A single histidine, in a loop on the target's surface, is where I'd like you to look first, because one side chain after another from the starting binder converged on it. The target was cereblon from the aphid Schizaphis graminum; cereblon is best known as the substrate-recognition part of a ubiquitin ligase. The binder was a nanobody, and its residues are numbered here straight along the chain, not by an antibody scheme.

The target sequence: MQKFMCARSGCGIPICNMSNVFPMSPEGPQGTYCNSWGKIHDMITVTELDEDLNVTTVGTPSTECCWFPGYQWTIIMCPNCHSHLGWNYLVEDNLPLTPKLFYGLCVSAITSIKDYLVPDRERLEEINDGEMLITF

The starting nanobody: EVQLQASGGGLVQAGGSLRLSCAASRSLSDFISMGWYRQAPGKQRELVASIYFDGKTKYPDSVKGRFAISRDNAENTVYLQMNSLKPEDTAVYYCNTIDDADEEFWGQGTQVTVSS

The predicted pose of the binder on its target:
């Protein structure tokens, strides 16, 4: 049971289960995307965030330069430390697309703890590597 | 680049008030997030107020009801009004901003000292 956590030093709140990762594009669940300001983001797509996580949404939904046709994006920020987590993506105007809602998390904004509830042997190996791995 | 100049710190008696200012060298509309952090000696830096592009504000419980963040877009300045100050509010206060390219900018700190 592995979780993505907020990567901001001093924060570390849980964001979602790593099992929520899903491939939103033919390239898989992780991709490199460029926003309208020229910033390159390495982003991973997940189906949902933790039930108790009340991310702060900023602005209104927009389709401008959206990386997923048929969706509109809204900025999401960490509710604890206010770092930029990524975006939610909501299907436009009843288009018959699936999923109706998903999230793109900036890989730089997240880290992993193999078992945030109870440590096990696999956690020690991931900690020794020193970075989050997205393995499928 | 972006420069942030924080000012308004000082010595104040417990129960008193101070207003901190953070003047930005660019339009505040360039930022998705603006905030104030504080760091007391021997402690980690902690967020005490944020204001987002759309005007939403957030505060931790330790200052909620006592601190208020605001901004003046015409003056490119973010404010922190601190009321009912306590000795435990003694810290160096920093303003920070994040733009929509995830570039983070920090001001120099301003010392707030609350005496009992």
């Amino acid at each position: 049971m592995q979780k993505f956590m907020c990567a901001r030093s001093g924060c570390g709140i849980p964001i979602c289960n790593m099992s929520n990762v899903f491939p939103m594009s033919p390239e898989g669940p992780q991709g490199t995307y460029c926003n309208s300001w020229g910033k390159i983001h390495d982003m991973i797509t997940v189906t949902e965030l933790d039930e108790d996580l009340n991310v702060t949404t900023v602005g209104t939904p927009s389709t401008e330069c959206c990386w997923f046709p048929g969706y509109q994006w809204t900025i999401i920020m960490c509710p604890n430390c206010h770092s930029h987590l990524g975006w939610n993506y909501l299907v436009e105007d009843n288009l018959p697309l699936t999923p109706k809602l998903f999230y793109g998390l900036c890989v730089s904004a997240i880290t992993s703890i193999k078992d945030y509830l109870v440590p096990d042997r696999e956690r020690l190996e991931e900690i020794n590597d020193g970075e989050m791995l997205i393995t499928f | 680049e972006v420069q942030l100049q924080a000012s308004g710190g000082g010595l104040v008696q417990a129960g008193g008030s101070l207003r901190l200012s953070c003047a930005a060298s660019r339009s505040l509309s360039d930022f998705i997030s603006m905030g104030w952090y504080r760091q007391a000696p021997g402690k980690q830096r902690e967020l005490v107020a944020s204001i987002y592009f759309d005007g939403k504000t957030k505060y931790p419980d330790s200052v909620k009801g006592r601190f208020a963040i605001s901004r003046d877009n015409a003056e490119n300045t973010v404010y922190l009004q601190m009321n009912s100050l306590k000795p435990e509010d003694t810290a160096v206060y920093y303003c920070n901003t994040i733009d929509d390219a995830d570039e983070e900018f920090w001001g120099q700190g301003t010392q707030v000292t609350v005496s009992s």

That histidine is H82. In the starting model, the binder's L47, S50, Y52 and K58 all lay against it. Around it the target offered a greasy patch (V58, I75, M77), an exposed tryptophan (W37), and two basic residues, K39 and R8. The binder's third loop, CDR3, carried a run of acids toward that basic side.

Nobody made or tested any of these proteins; every structure and every binding effect described here is a computed prediction. Each variant was built on the best design so far, which I'll call the incumbent.

## Variant 1: Y52->M

Y52 sat in CDR2, at the heart of the interface. Its ring lay against the target's T56, V58, M77 and H82, and it also hydrogen-bonded to H82. The substitution put a flexible, greasy methionine there.

So here's the deal with the Y52->M variant: it was predicted to bind the target worse, and the incumbent stayed. The model gave no trustworthy placement for M52, so its new contacts are unknown. The likely reason is that methionine is greasy enough for V58 and M77 but has neither the aromatic ring nor the hydroxyl that tyrosine brought to H82.

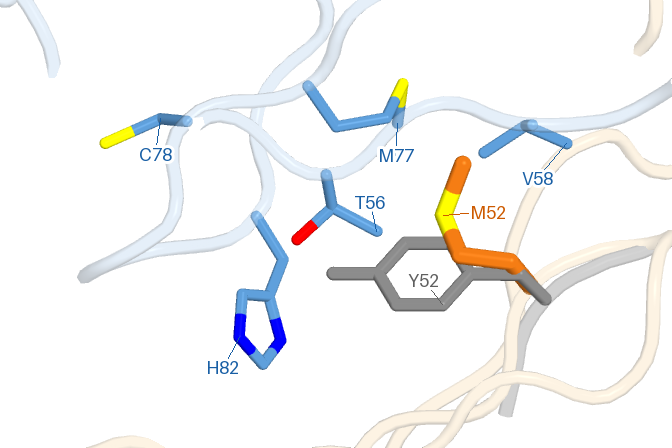
Y52->M laid onto the earlier design's pose, with the old side chain in gray, the new one in orange and target residues T56, V58, M77, C78 and H82 in blue. In every panel, a dashed line is a polar contact in that particular model; the description keeps to bonds found in a majority of the models.

## Variant 2: D100->E

D100, in CDR3, rested against the target's W37. Glutamate kept the negative charge and added one carbon of length.

Bearing the D100->E substitution, the binder was predicted to bind with about unchanged strength, so the incumbent was kept. E100 now hydrogen-bonded to W37 where the aspartate had simply leaned on it. One contact seems to have been traded for another, with the acid preserved.

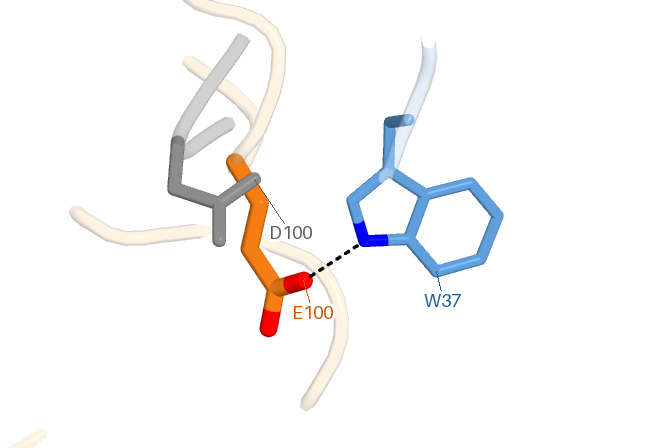
D100->E beside the target's W37.

## Variant 3: I32->F

I32, in CDR1, filled a spot against the target's M77 and H84. Phenylalanine is also greasy, but bulkier, and flat where isoleucine is branched.

All told, the I32->F variant was predicted to bind the target more weakly, and the incumbent stood. F32 could not be placed with confidence. Since both residues are hydrophobic, size or shape is the likelier problem, though no modelled contact confirms it.

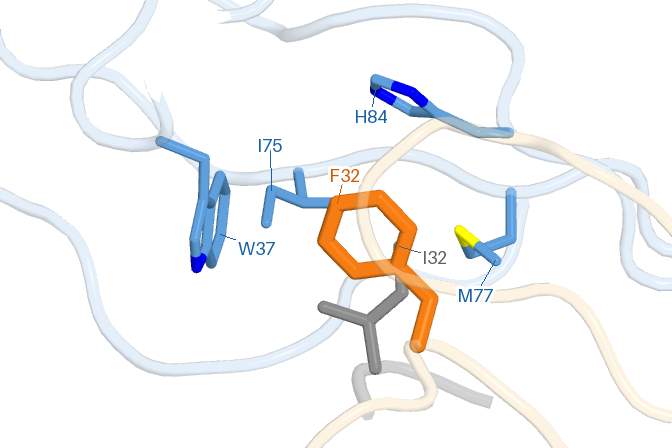
I32->F near target residues W37, I75, M77 and H84.

## Variant 4: D54->E

D54, in CDR2, packed on the target's G59 and hydrogen-bonded to that residue's backbone. The substitution again lengthened an acid by one carbon.

With D54->E in place, the binder appeared in the predictions to underperform the incumbent, which was retained. The pose of E54 was too uncertain to read. Charge was unchanged, so the extra length is the natural suspect: the shorter acid may simply suit this spot beside a glycine better.

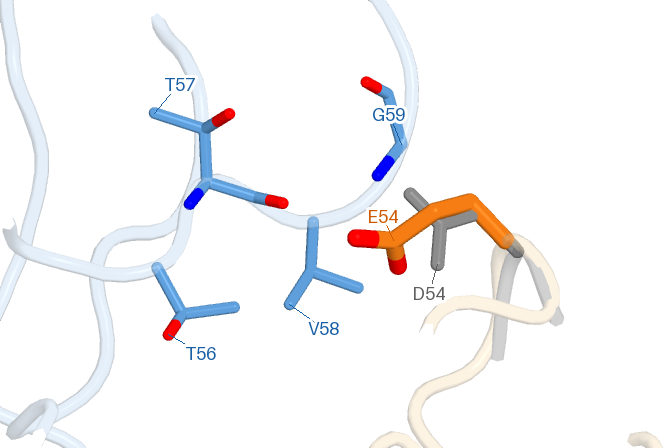
D54->E laid onto the earlier design's pose, with target residues T56, T57, V58 and G59.

## Variant 5: D99->L

D99 sat in CDR3, next door to D100, and made no steady contact with the target. The substitution replaced a charged side chain with a greasy one.

Computed D99->L vs. the incumbent; outcome predicted positive for binding. This variant became the new incumbent, so L99 was carried forward. L99 itself still made no steady contact, but its neighbors shifted. D100 left W37 and packed on H41, while A101 packed on H84 and hydrogen-bonded to it through its own backbone. D102 gave up a hydrogen bond to H84. The benefit, then, was probably indirect, through a resettled loop; the contacts don't say more than that.

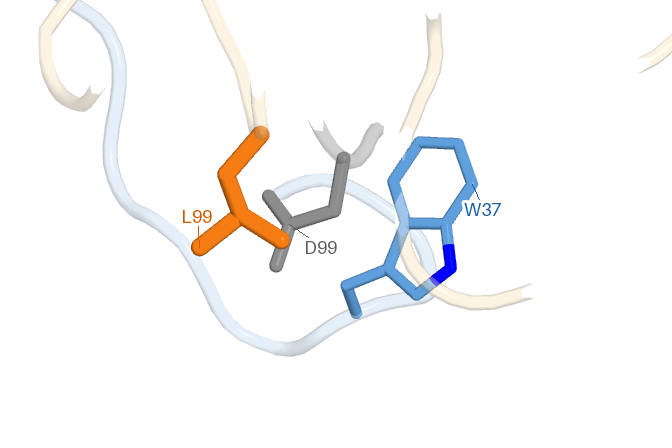
D99->L in the third loop, with the target's W37.

## Variant 6: D100->G

In the new incumbent, D100 packed on the target's H41. Glycine removed the side chain altogether.

The D100->G variant probably bound less strongly, according to the model, and the incumbent with L99 held its place. G100 had no dependable pose. Set this beside the glutamate result: keeping the acid was predicted to be tolerated, although in the earlier background, and deleting it was not. A likely reading is that an acidic side chain is useful here.

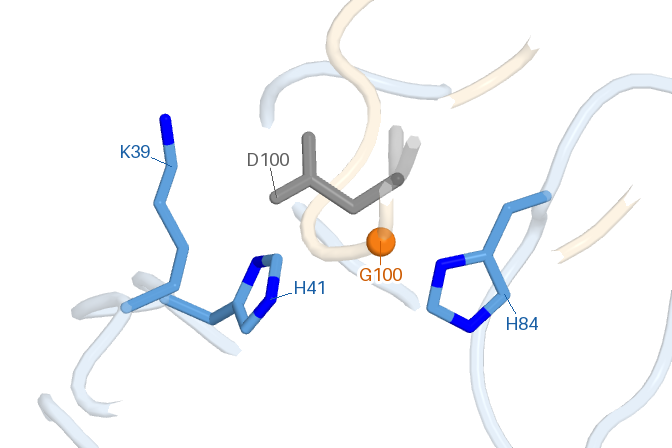
D100->G laid onto the earlier design's pose, with target residues K39, H41 and H84.

## Variant 7: F53->L + K58->N

Two CDR2 positions changed together. F53 packed on the target's V58 and I75, and K58 packed on T56 and H82. Both replacements were smaller, and the second also removed a positive charge.

So here's the deal with the F53->L + K58->N variant: it was predicted to bind the target better, and both substitutions were carried forward. Oddly, the contacts thinned out. L53 only grazed V58, N58 kept H82 but not T56, and S50 lost both its hydrogen bond to H82 and its packing there. Nothing in that list explains the gain, and with no single-substitution version to compare, the credit can't be divided.

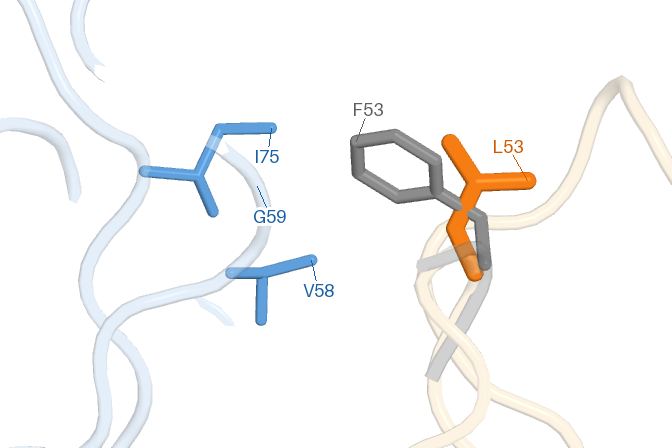
F53->L, from the double variant, near target residues V58, G59 and I75.

## Variant 8: D30->Y

D30, in CDR1, made only slight contact with the target's W37. The substitution offered that tryptophan an aromatic ring in place of a small acid.

Bearing the D30->Y substitution, the binder was predicted to bind more strongly, and Y30 joined L99, L53 and N58 in the incumbent. Y30 now packed on W37, and A101 picked up packing on A109. The likely reason is straightforward: one aromatic side chain is a better partner for another than a charged aspartate is.

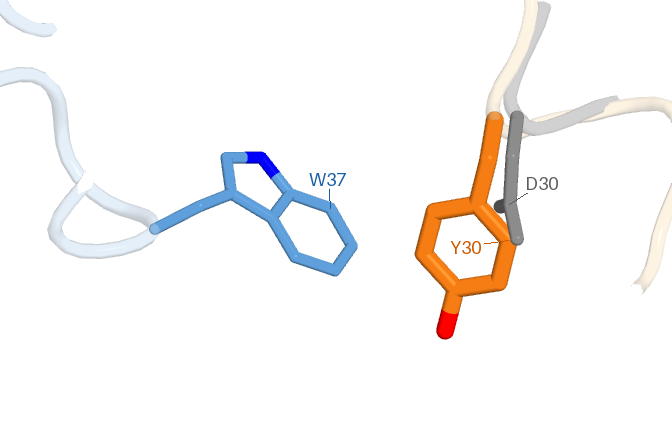
D30->Y beside the target's W37.

## Variant 9: A101->S + D102->Q

This pair sat at the center of CDR3. A101 made backbone hydrogen bonds to the target's H84 and S108 and packed on H84, C106 and A109. D102 formed a salt bridge with K39 and a hydrogen bond to S108. Serine added a hydroxyl; glutamine took away a charge.

All told, the A101->S + D102->Q variant was predicted to bind the target far more weakly, so the incumbent was kept. Neither new residue had a reliable pose. Neutral glutamine cannot form a salt bridge with K39, which probably hurt, but the pair was tried only together and the blame can't be split.

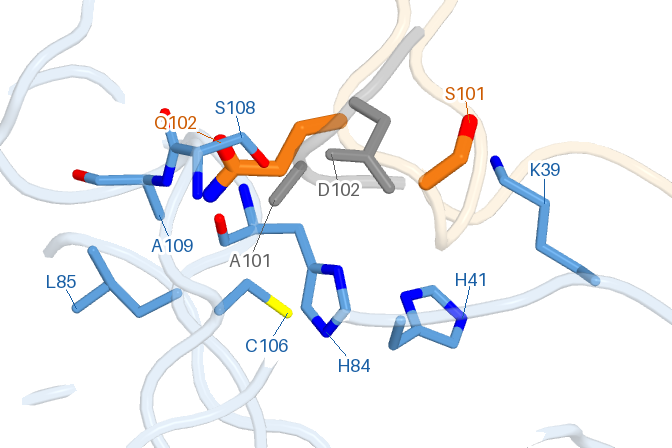
A101->S and D102->Q laid onto the earlier design's pose, with target residues K39, H41, H84, L85, C106, S108 and A109.

## Variant 10: Y52->S

Back to Y52, still holding T56, V58, M77 and H82 on the target, and still hydrogen-bonded to H82. Serine retained a hydroxyl but lost the ring.

With Y52->S in place, the binder appeared in the predictions to fall far behind the incumbent, which was retained. S52 had no settled pose. Serine is probably too small to cover the greasy surface that tyrosine reached, so a hydroxyl alone looks insufficient, just as methionine's bulk alone did.

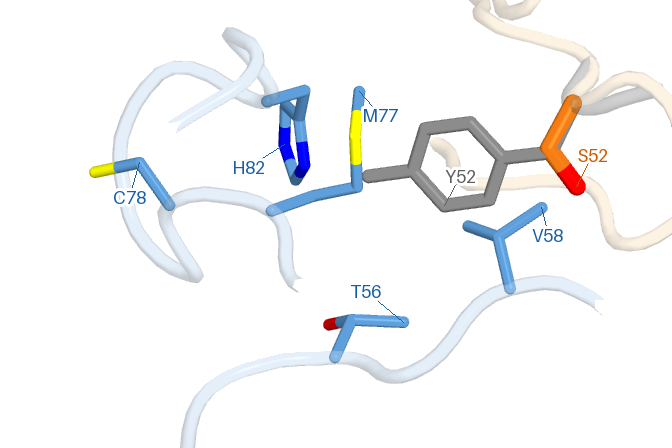
Y52->S laid onto the earlier design's pose, with target residues T56, V58, M77, C78 and H82.

## Variant 11: N58->L + E104->Q

N58, in CDR2, packed on the target's H82. E104, in CDR3, formed a salt bridge with R8. The first substitution swapped a polar side chain for a greasy one, and the second neutralized an acid.

Computed N58->L + E104->Q vs. the incumbent; outcome predicted negative for binding. The incumbent stayed. L58 still packed on H82, but Q104 scarcely met R8, and Y37 lost its hydrogen bond to R8. Y52 lost its contacts with H82, while I32 gained packing on V58. Losing the charge pairing with R8 is a plausible cause, though the two substitutions weren't separated.

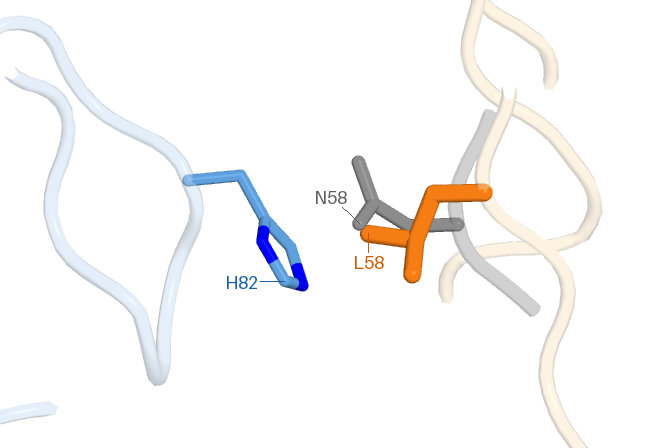
N58->L, from the double variant, beside the target's H82.

## Variant 12: S50->A

S50, in CDR2, touched the target's H82 only lightly by this stage. Alanine removed just its hydroxyl.

The S50->A variant probably bound much less strongly, by the model's estimate, and the incumbent was kept. The contacts were mixed. A50 packed on H82, as did I98; S33 hydrogen-bonded to H82, and Y37 to the backbone of C81. Against that, N58 came off H82, and A101 lost its backbone hydrogen bond to S108 and its packing on A109. The losses in CDR3 may have mattered, but the list doesn't clearly account for so large a drop.

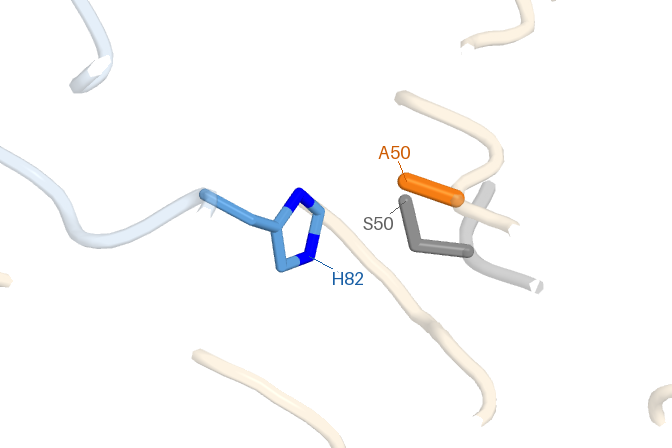
S50->A beside the target's H82.

## Variant 13: Y52->R + L53->F

Y52 held its usual contacts with T56, V58, M77 and H82, and L53 only brushed V58. The substitutions put a positive charge at 52 and restored the starting design's phenylalanine at 53.

So here's the deal with the Y52->R + L53->F variant: it was predicted to bind the target far worse, and the incumbent remained. Neither side chain could be placed confidently. Arginine is long but charged and not aromatic, a poor match for V58 and M77. The earlier failures at 52 point the same way, yet this pair alone can't assign the blame.

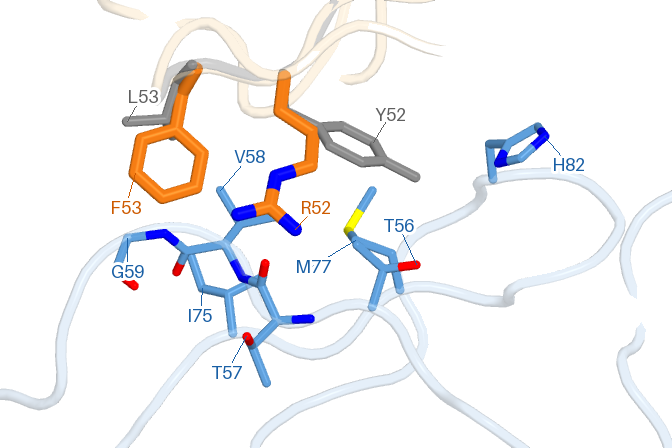
Y52->R and L53->F laid onto the earlier design's pose, with target residues T56, T57, V58, G59, I75, M77 and H82.

## Variant 14: D54->W

D54 now packed on the target's V58 and G59 and kept its hydrogen bond to the backbone of G59. Tryptophan exchanged that compact acid for a large aromatic.

Bearing the D54->W substitution, the binder was predicted to bind far less strongly, and the incumbent stayed. W54 had no dependable pose. It is much bulkier than aspartate and carries no charge, and either difference could be responsible.

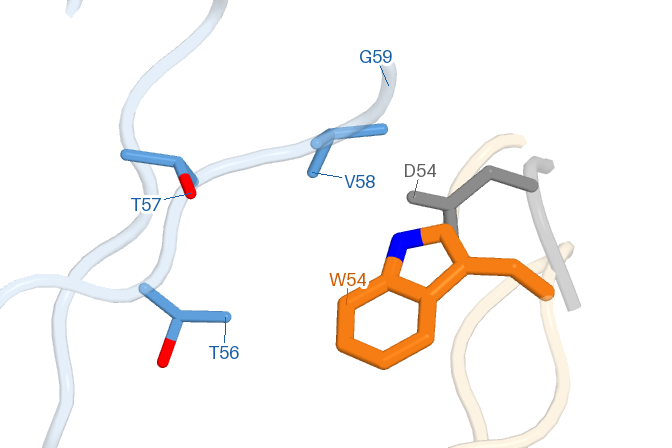
D54->W near target residues T56, T57, V58 and G59.

## Variant 15: D54->N

The same aspartate, with the same contacts to V58 and G59, was replaced by asparagine, which is nearly its size but neutral.

All told, the D54->N variant was predicted to bind the target far more weakly, leaving the incumbent in place. N54 still packed on V58 but lost G59. K56 lost its hydrogen bond to the backbone of T57, and A101 lost its backbone hydrogen bond to S108. With size nearly constant, the missing negative charge is the likeliest cause.

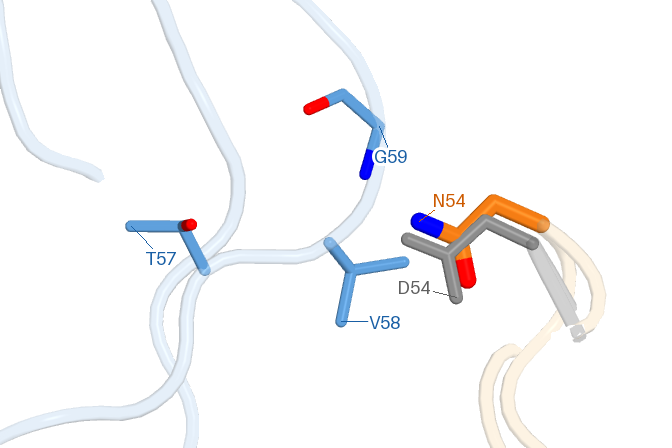
D54->N near target residues T57, V58 and G59.

## Where the design ended up

The best design was the incumbent from the D30->Y variant, carrying Y30, L53, N58 and L99. It was predicted to bind far better than the starting nanobody, with moderate confidence in the modelled interface.

The final nanobody: EVQLQASGGGLVQAGGSLRLSCAASRSLSYFISMGWYRQAPGKQRELVASIYLDGKTNYPDSVKGRFAISRDNAENTVYLQMNSLKPEDTAVYYCNTILDADEEFWGQGTQVTVSS

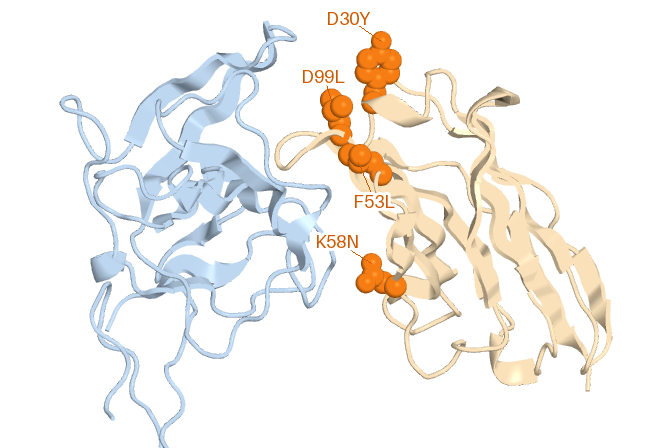
The whole final complex, with the target in pale blue, the binder in pale orange and the side chains that differ from the start as orange spheres.

## What this target wants from a binder

The predictions favor a tyrosine at 52, where ring and hydroxyl together serve H82 and its greasy surroundings; methionine and serine each fell short, and arginine did so in a pair. They favor aspartate at 54, since a longer acid, a neutral look-alike and a bulky aromatic all lost ground beside G59. Isoleucine suited 32 better than phenylalanine, and an aromatic at 30 suited W37.

In CDR3, the predictions favor an acid at 100 and leucine over aspartate at 99. Acids at 102 and 104 are sensible partners for K39 and R8, though each was tested only within a pair. Leucine at 53 with asparagine at 58 is favored as a combination, for reasons the contacts don't reveal. Serine at 50 is worth keeping, even though its role remains unclear.

What to avoid, then, is neutralizing the acids that face K39 and R8, shrinking or charging position 52, and resizing position 54.